# Editing a minibinder against a Flavobterium HEAT repeat protein

The starting design is a 68-residue minibinder with three helices. It has no settled position on its target, a HEAT repeat domain-containing protein from Flavobterium.

Target sequence, possibly one domain of the protein: MIEKLKNDIGDYQMRRITREELIKKLPFPKESQYHEGRKIVENIIASKNSKDVNFCIWLLWILEENDEHIDLFHKLLLEPWHSEYNDIIHDLQRREHPSSVPVIKIAMQQKYDSLEAYCTGTGQFINQCGHALRCIGTKEAIDVIKDLAENSEDPIIKVEMIYRLSKIFPTNDLSENEDLPRWYDFD

Starting binder: DEEFERELKIAIELLKEAKEKHPGKKKILSMIQSFIKDVEELLKKGYTEIALIIIKALIDILRAILKS

Modelled complex:
Amino acid sequence: MIEKLKNDIGDYQMRRITREELIKKLPFPKESQYHEGRKIVENIIASKNSKDVNFCIWLLWILEENDEHIDLFHKLLLEPWHSEYNDIIHDLQRREHPSSVPVIKIAMQQKYDSLEAYCTGTGQFINQCGHALRCIGTKEAIDVIKDLAENSEDPIIKVEMIYRLSKIFPTNDLSENEDLPRWYDFD
Amino acid sequence: DEEFERELKIAIELLKEAKEKHPGKKKILSMIQSFIKDVEELLKKGYTEIALIIIKALIDILRAILKS
Repeated sequence: MIEKLKNDIGDYQMRRITREELIKKLPFPKESQYHEGRKIVENIIASKNSKDVNFCIWLLWILEENDEHIDLFHKLLLEPWHSEYNDIIHDLQRREHPSSVPVIKIAMQQKYDSLEAYCTGTGQFINQCGHALRCIGTKEAIDVIKDLAENSEDPIIKVEMIYRLSKIFPTNDLSENEDLPRWYDFD
Repeated sequence: DEEFERELKIAIELLKEAKEKHPGKKKILSMIQSFIKDVEELLKKGYTEIALIIIKALIDILRAILKS
């Protein structure tokens, strides 16, 4: 069942079938899609199957009608054993949901092996986390940016949060973005 | 206000020291110097809390540069 579902989602990703054709191929009726989708994703998380995280993201996107599975995206963002963090943070940015704020705060302070293995990966992720917090734009989100700019022991986080603060306030006429220190200016 | 002036003085002294000890990092130190001016502008516009947060973060960055 899961292998056929992976192949069908793969066909959709490659534009071999339409979304409507994919929905017809789903191995469960509409009324059970919520539970079956969550069960599949929770089992993959429990087994720490890094190669299936992309499949989990697409499955949830296809099945989701509202933000009903956002908690699973939060869980995946904090799991340290996969490589899909940029896709997840971009999804949370698009949702602009306030419940993501504490999760993003934790995630940008964690060191993920897949991001550390790529020389620009962690800095890029931290920048995207700051952008997602700005897009959410609640007082809590802005307070996270302020707190990390002041208190983080990681200079990359500090610089990126300072950059984000400079874009939020009416001093957007400050130095050109290229003039501000960025994570790639270290080493 | 008074706290900002203390932090600003510290940042300026650390920037001087960093320029002397790390002449090869001219680009990032020039950017920090320019950013300090932007922080002073935030203070003038009444964004005191934000200005204080940023100047303290710049101090920590400068100390990290001096440790390298």

Every structure and every change in binding described here is a computed prediction, and none is measured. All edits are in the binder, and each step builds on the best design so far.

## Step 1: I61F

I61 lies in helix 3, with no reliable contacts to assign. What does I61F do to affinity for the target? It is predicted to reduce it, so the starting design stays.

The variant has no settled position either. The ring may be too bulky, but no contacts confirm this.

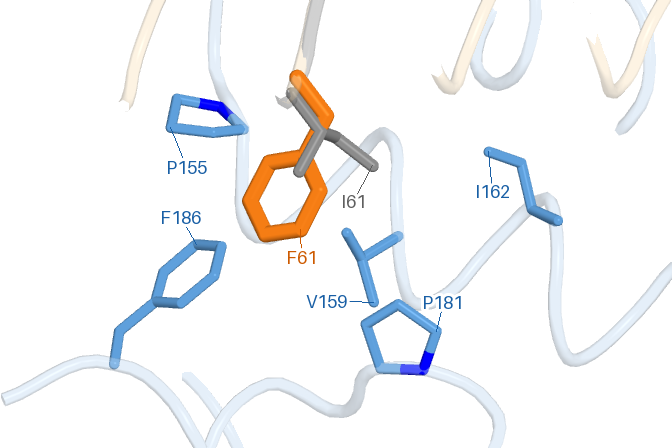
I61F with target P155, V159, I162 and F186; close-ups show the old side chain gray, the new one orange and target residues blue. The close-ups each come from a single predicted structure, whose polar contacts are dashed; some don't hold up in repeat predictions, and the text doesn't count them.

## Step 2: I50A

I50, also in helix 3, has no known partners yet. Is I50A likely to hurt the interaction? Yes, the prediction is that it does, and isoleucine stays.

Placement remains uncertain, so a loss of useful hydrophobic surface is only a guess.

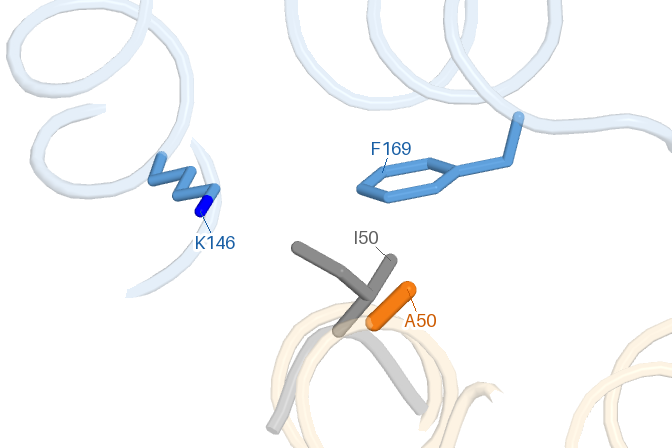
I50A with target K146 and F169.

## Step 3: D38A/L42A/I54L

D38 and L42 lie in helix 2 and I54 in helix 3, all without defined contacts. Does D38A/L42A/I54L retain, exceed or fall short of the starting design's binding? It roughly retains the predicted binding and is not carried forward.

With the binder still unplaced, this says little about the individual positions.

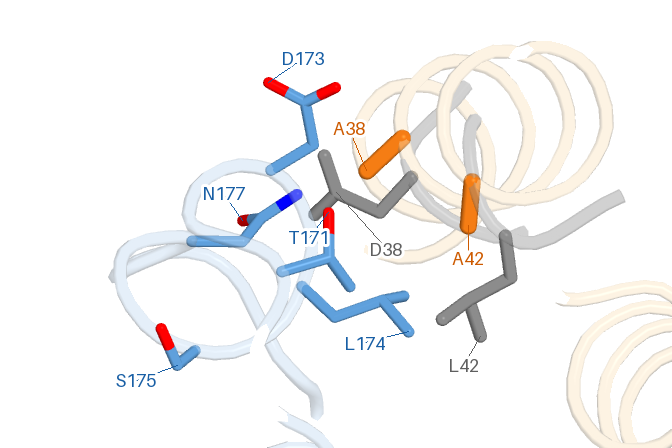
D38A/L42A with target T171, D173, L174, S175 and N177.

## Step 4: K45G/I61V/A64Y

K45 is in helix 2, and I61 and A64 are in helix 3; none has established partners. What does K45G/I61V/A64Y do to affinity? It raises predicted affinity greatly, giving the best design so far.

The binder now takes a definite position. V61 rests against target K158, V159 and F186, and Y64 against target P155 and F186, while G45 makes no lasting contact. A compact hydrophobic residue and an aromatic ring plausibly suit this largely nonpolar patch, though no single edit can take the credit.

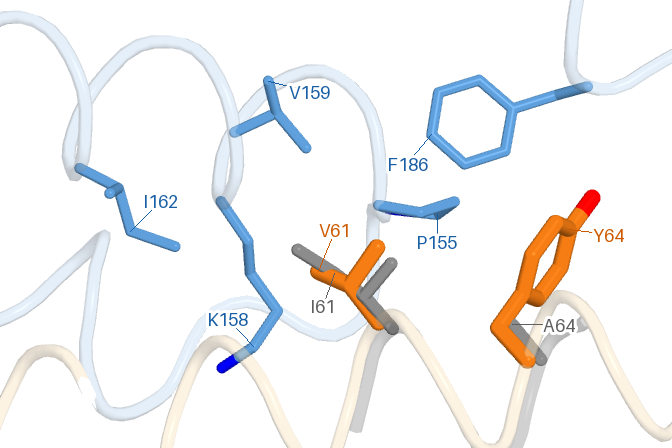
I61V/A64Y with target P155, K158, V159 and F186.

## Step 5: D38Y/A57Q/D60E

D38 touches target L174. In helix 3, A57 meets target I162, and D60 forms a salt bridge with target K158. How would you describe the impact of D38Y/A57Q/D60E on binding? It is predicted to be strongly negative, and the edits are dropped.

The binder loses its defined position. All three side chains grow, so crowding is a possible cause.

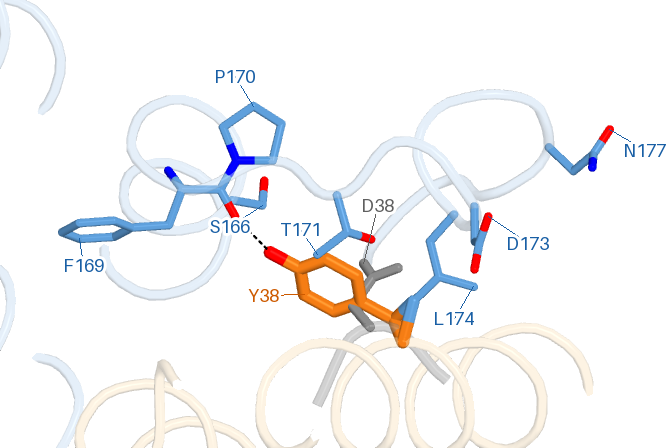
D38Y with target S166, F169, L174 and N177.

## Step 6: V39A

V39, in helix 2, has no consistent contact with the target. Does V39A sacrifice binding strength? No, predicted strength improves greatly, and the edit is kept.

A39 has no lasting partner either. Elsewhere, D38 gains target S166, L42 loses target T171, and V61 loses target F186. Alanine favors helices and may let them settle differently, but the contacts do not explain so large a gain.

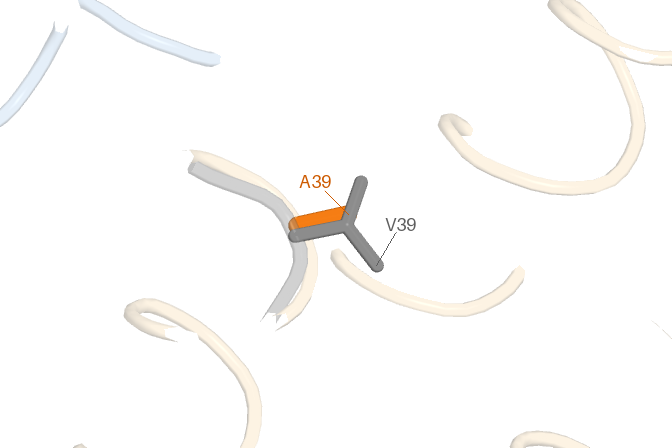
V39A, with no target residue near enough to draw.

## Step 7: K25Y/Y47L/I50Y

Loop residue K25 hydrogen-bonds to the backbone of target F186, and Y47, in another loop, touches target F169. I50 lies against target K146, L165 and F169. What does K25Y/Y47L/I50Y do to affinity? It sharply reduces computed affinity and is discarded.

Y25 touches target F186 without the hydrogen bond, L47 keeps target F169, and Y50 trades that residue for target I168. Binder M31 also loses target L180. The missing bond and altered packing may both contribute.

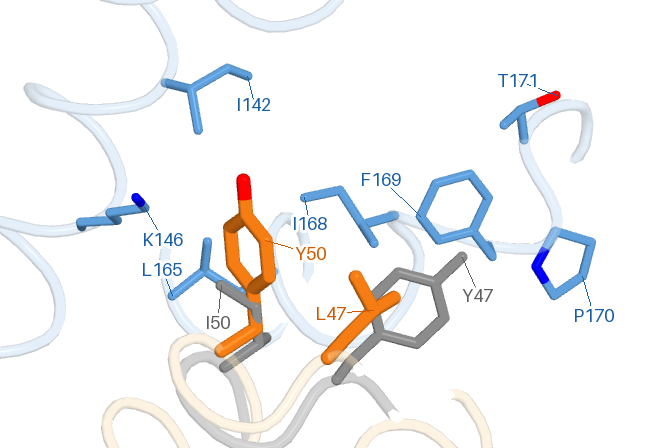
Y47L/I50Y with target K146, L165, I168 and F169.

## Step 8: D38I/E41F/Y64F

D38 touches target S166, E41 in the same helix has no regular partner, and Y64 meets target P155 and F186. Is D38I/E41F/Y64F likely to hurt the interaction? Yes, it is predicted to hurt badly, so none of it is kept.

Yet contacts appear: I38 reaches target L174 and L180, F41 meets target T171 and L174, and L42 regains target T171. F64 loses target F186. That loss, or placing hydrophobic groups by a largely polar target loop, may outweigh the additions.

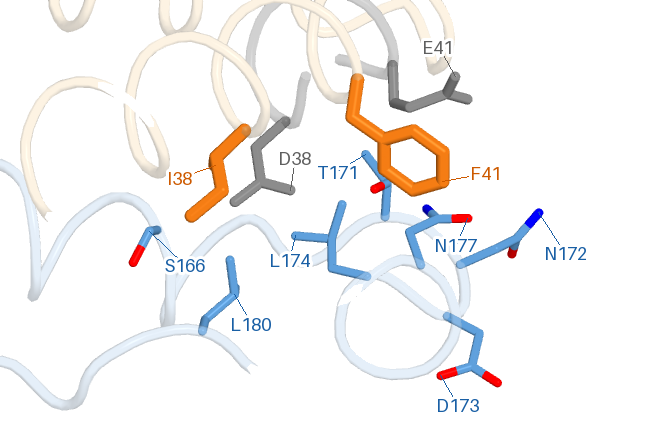
D38I/E41F with target S166, T171, L174 and L180.

## Step 9: A57R

A57 sets its methyl group against target I162. Does A57R retain, exceed or fall short of the binding of the best design so far? Its predicted binding falls far short, and alanine stays.

The binder no longer settles in one place, suggesting that a long, charged side chain does not fit here.

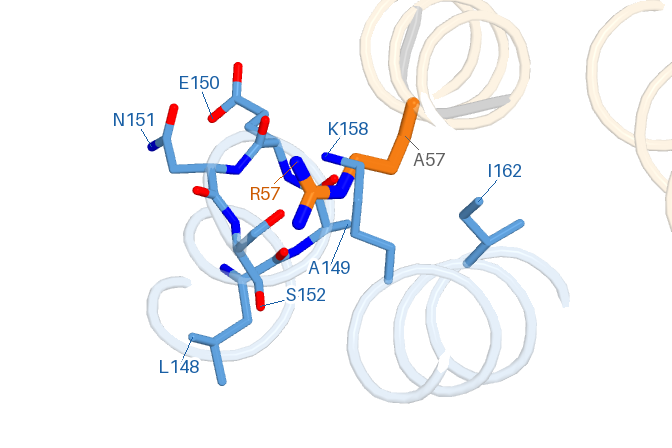
A57R laid onto the earlier design's pose, with target A149, E150, K158 and I162.

## Step 10: E49K/A57W/Y64L

In helix 3, E49 forms a salt bridge with target K146, A57 touches target I162, and Y64 meets target P155 and F186. What happens to affinity with E49K/A57W/Y64L? Modelled affinity drops steeply, and the edits are set aside.

No reliable placement remains. Charge reversal beside a lysine, crowding by tryptophan and loss of the tyrosine ring are all plausible causes.

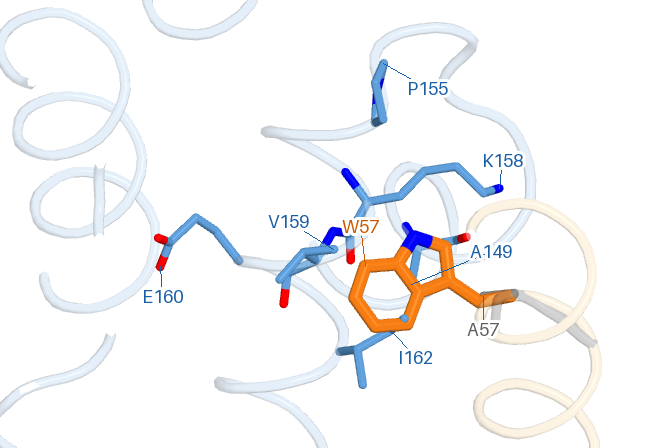
A57W laid onto the earlier design's pose, with target A149, K158, V159 and I162.

## Step 11: K25L

K25 reaches from its loop to hydrogen-bond with the backbone of target F186. What is the impact of K25L on binding? It is expected to be negative, so lysine stays.

L25 has no persistent target contact. Its side chain cannot donate a hydrogen bond, which probably accounts for the loss.

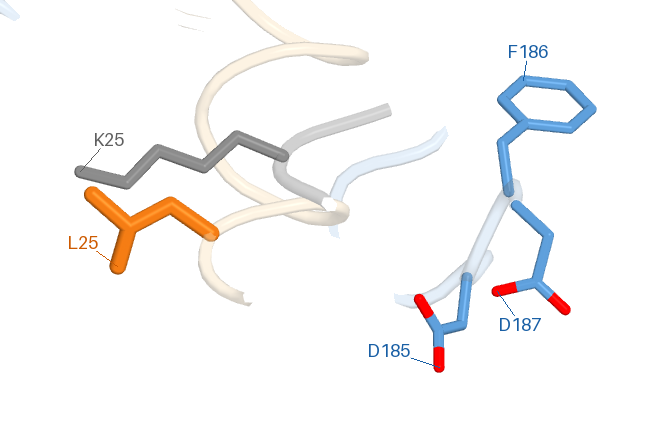
K25L with target D185, F186 and D187.

## Step 12: F35L/L42F/Y64V

In helix 2, F35 lies against target I162 and Y163, and L42 against target F169. Y64 touches target P155 and F186. Does F35L/L42F/Y64V sacrifice binding strength? Yes, a great deal of predicted strength is lost, and the edits are dropped.

The binder's position becomes uncertain. Removing two rings may leave gaps, while adding another may cause crowding.

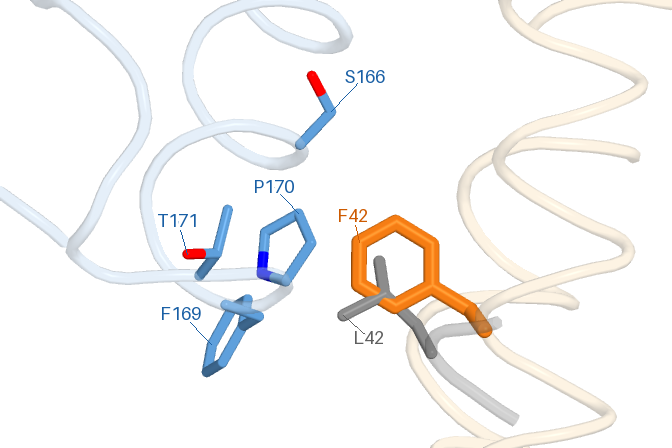
L42F with target S166, F169, P170 and T171.

## Step 13: Y64K

Y64, late in helix 3, rests on target P155 and F186. What does Y64K do to affinity? It reduces predicted affinity, so tyrosine stays.

K64 keeps target P155 and hydrogen-bonds to the backbone of target E153, but loses target F186. The new bond apparently cannot replace the aromatic packing.

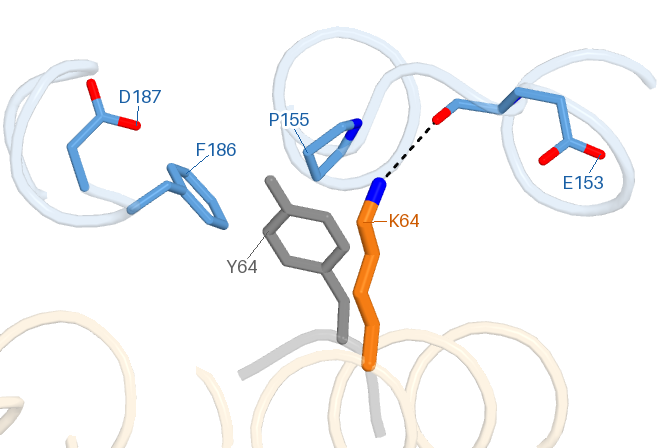
Y64K with target E153, P155 and F186.

## Step 14: I28V/I54L/Y64R

I28, in helix 2, touches target F186. I54 meets target I162, L165 and S166, and Y64 meets target P155 and F186. Is I28V/I54L/Y64R likely to hurt the interaction? Yes, the predicted harm is large, and the edits are discarded.

The variant has no dependable placement. Disturbed packing around target F186 and I162 could be responsible, but the edits cannot be judged separately.

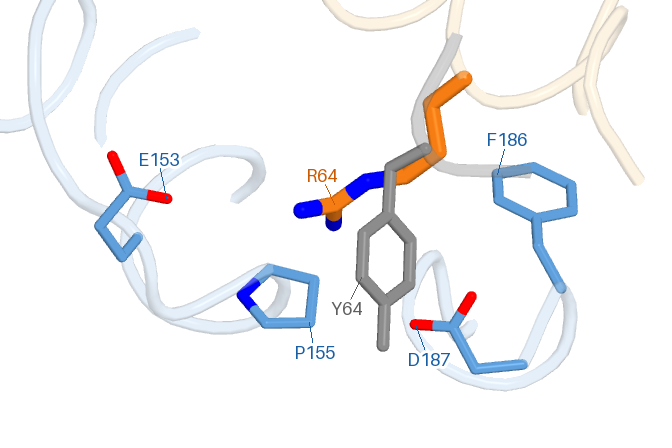
Y64R with target E153, P155 and F186.

## Step 15: A57I

A57 faces target I162, and isoleucine offers a larger hydrophobic surface. Does A57I retain, exceed or fall short of the binding of the best design so far? It falls far short in the prediction and is not kept.

The binder again loses its defined position. Since isoleucine and arginine both fare badly, size is the likely problem, consistent with the variants carrying glutamine and tryptophan.

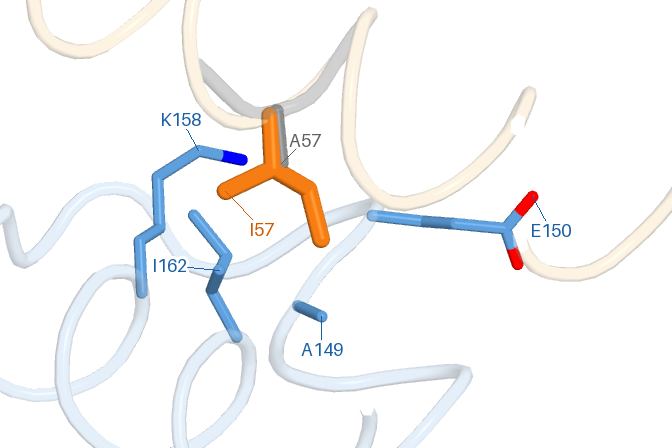
A57I laid onto the earlier design's pose, with target A149, E150, K158 and I162.

## Step 16: D1N/K27G/S34N

D1 begins the chain, and K27 and S34 lie in helix 2; none touches the target consistently. What does D1N/K27G/S34N do to affinity? It raises predicted affinity, and all three edits are kept.

N34 hydrogen-bonds to target N177, which also gains a bond to the backbone of binder M31 and contact with binder F35. G27 just grazes target D185, N1 has no lasting partner, and E41 now lies near the like charge of target D173. The bonds to target N177 plausibly explain the gain, though S34N is not tested alone.

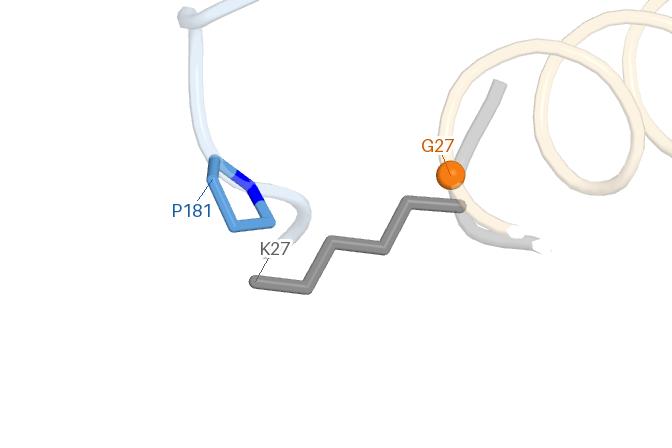
K27G with target P181.

## Step 17: E41A

E41, in helix 2, holds its negative charge close to target D173. How would you describe the impact of E41A on binding? It is predicted to be negligible, and the edit is not adopted.

A41 touches target D173 without the repulsion, which perhaps costs little to begin with.

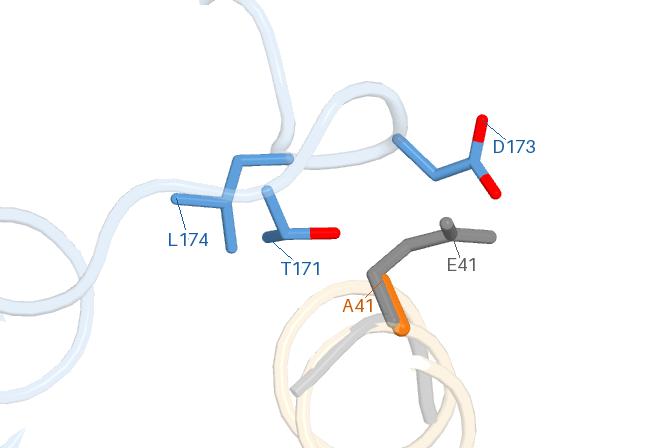
E41A with target T171, D173 and L174.

## The final design: D1N/K27G/S34N/V39A/K45G/I61V/A64Y

The best design overall combines steps 4, 6 and 16. It is predicted to bind far better than the start, with a confidently modelled interface.

Final binder: NEEFERELKIAIELLKEAKEKHPGKKGILSMIQNFIKDAEELLKGGYTEIALIIIKALIDVLRYILKS

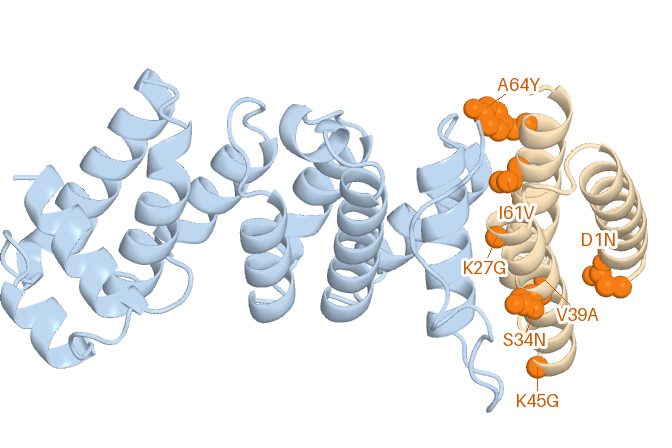
The final complex, with the target pale blue, the binder pale orange and side chains that differ from the start as orange spheres.

## What this target wants from a binder

The predictions favor a closely fitted hydrophobic face on helices 2 and 3. Binder F35, I54, A57 and L58 surround target I162, and position 57 needs to stay small. Binder L42, Y47 and I50 cover target F169, while binder I28, V61, Y64 and I65 gather around target F186. Tyrosine is preferred to lysine at 64, and the best design has a compact valine at 61. Away from direct contact, alanine is strongly preferred to valine at 39.

Around this face, the favored design supplies polar partners. Binder K25 donates hydrogen bonds to the backbone of target D185 and F186, N34 bonds to target N177, and D38 to target S175. Acidic binder residues E49 and D60 pair with target K146 and K158, though neither is tested alone.

The predictions argue against enlarging binder position 57, trimming I50 to alanine, or giving up the hydrogen bonding at 25 or the ring at 64. Extra hydrophobic contacts do not by themselves ensure better predicted binding.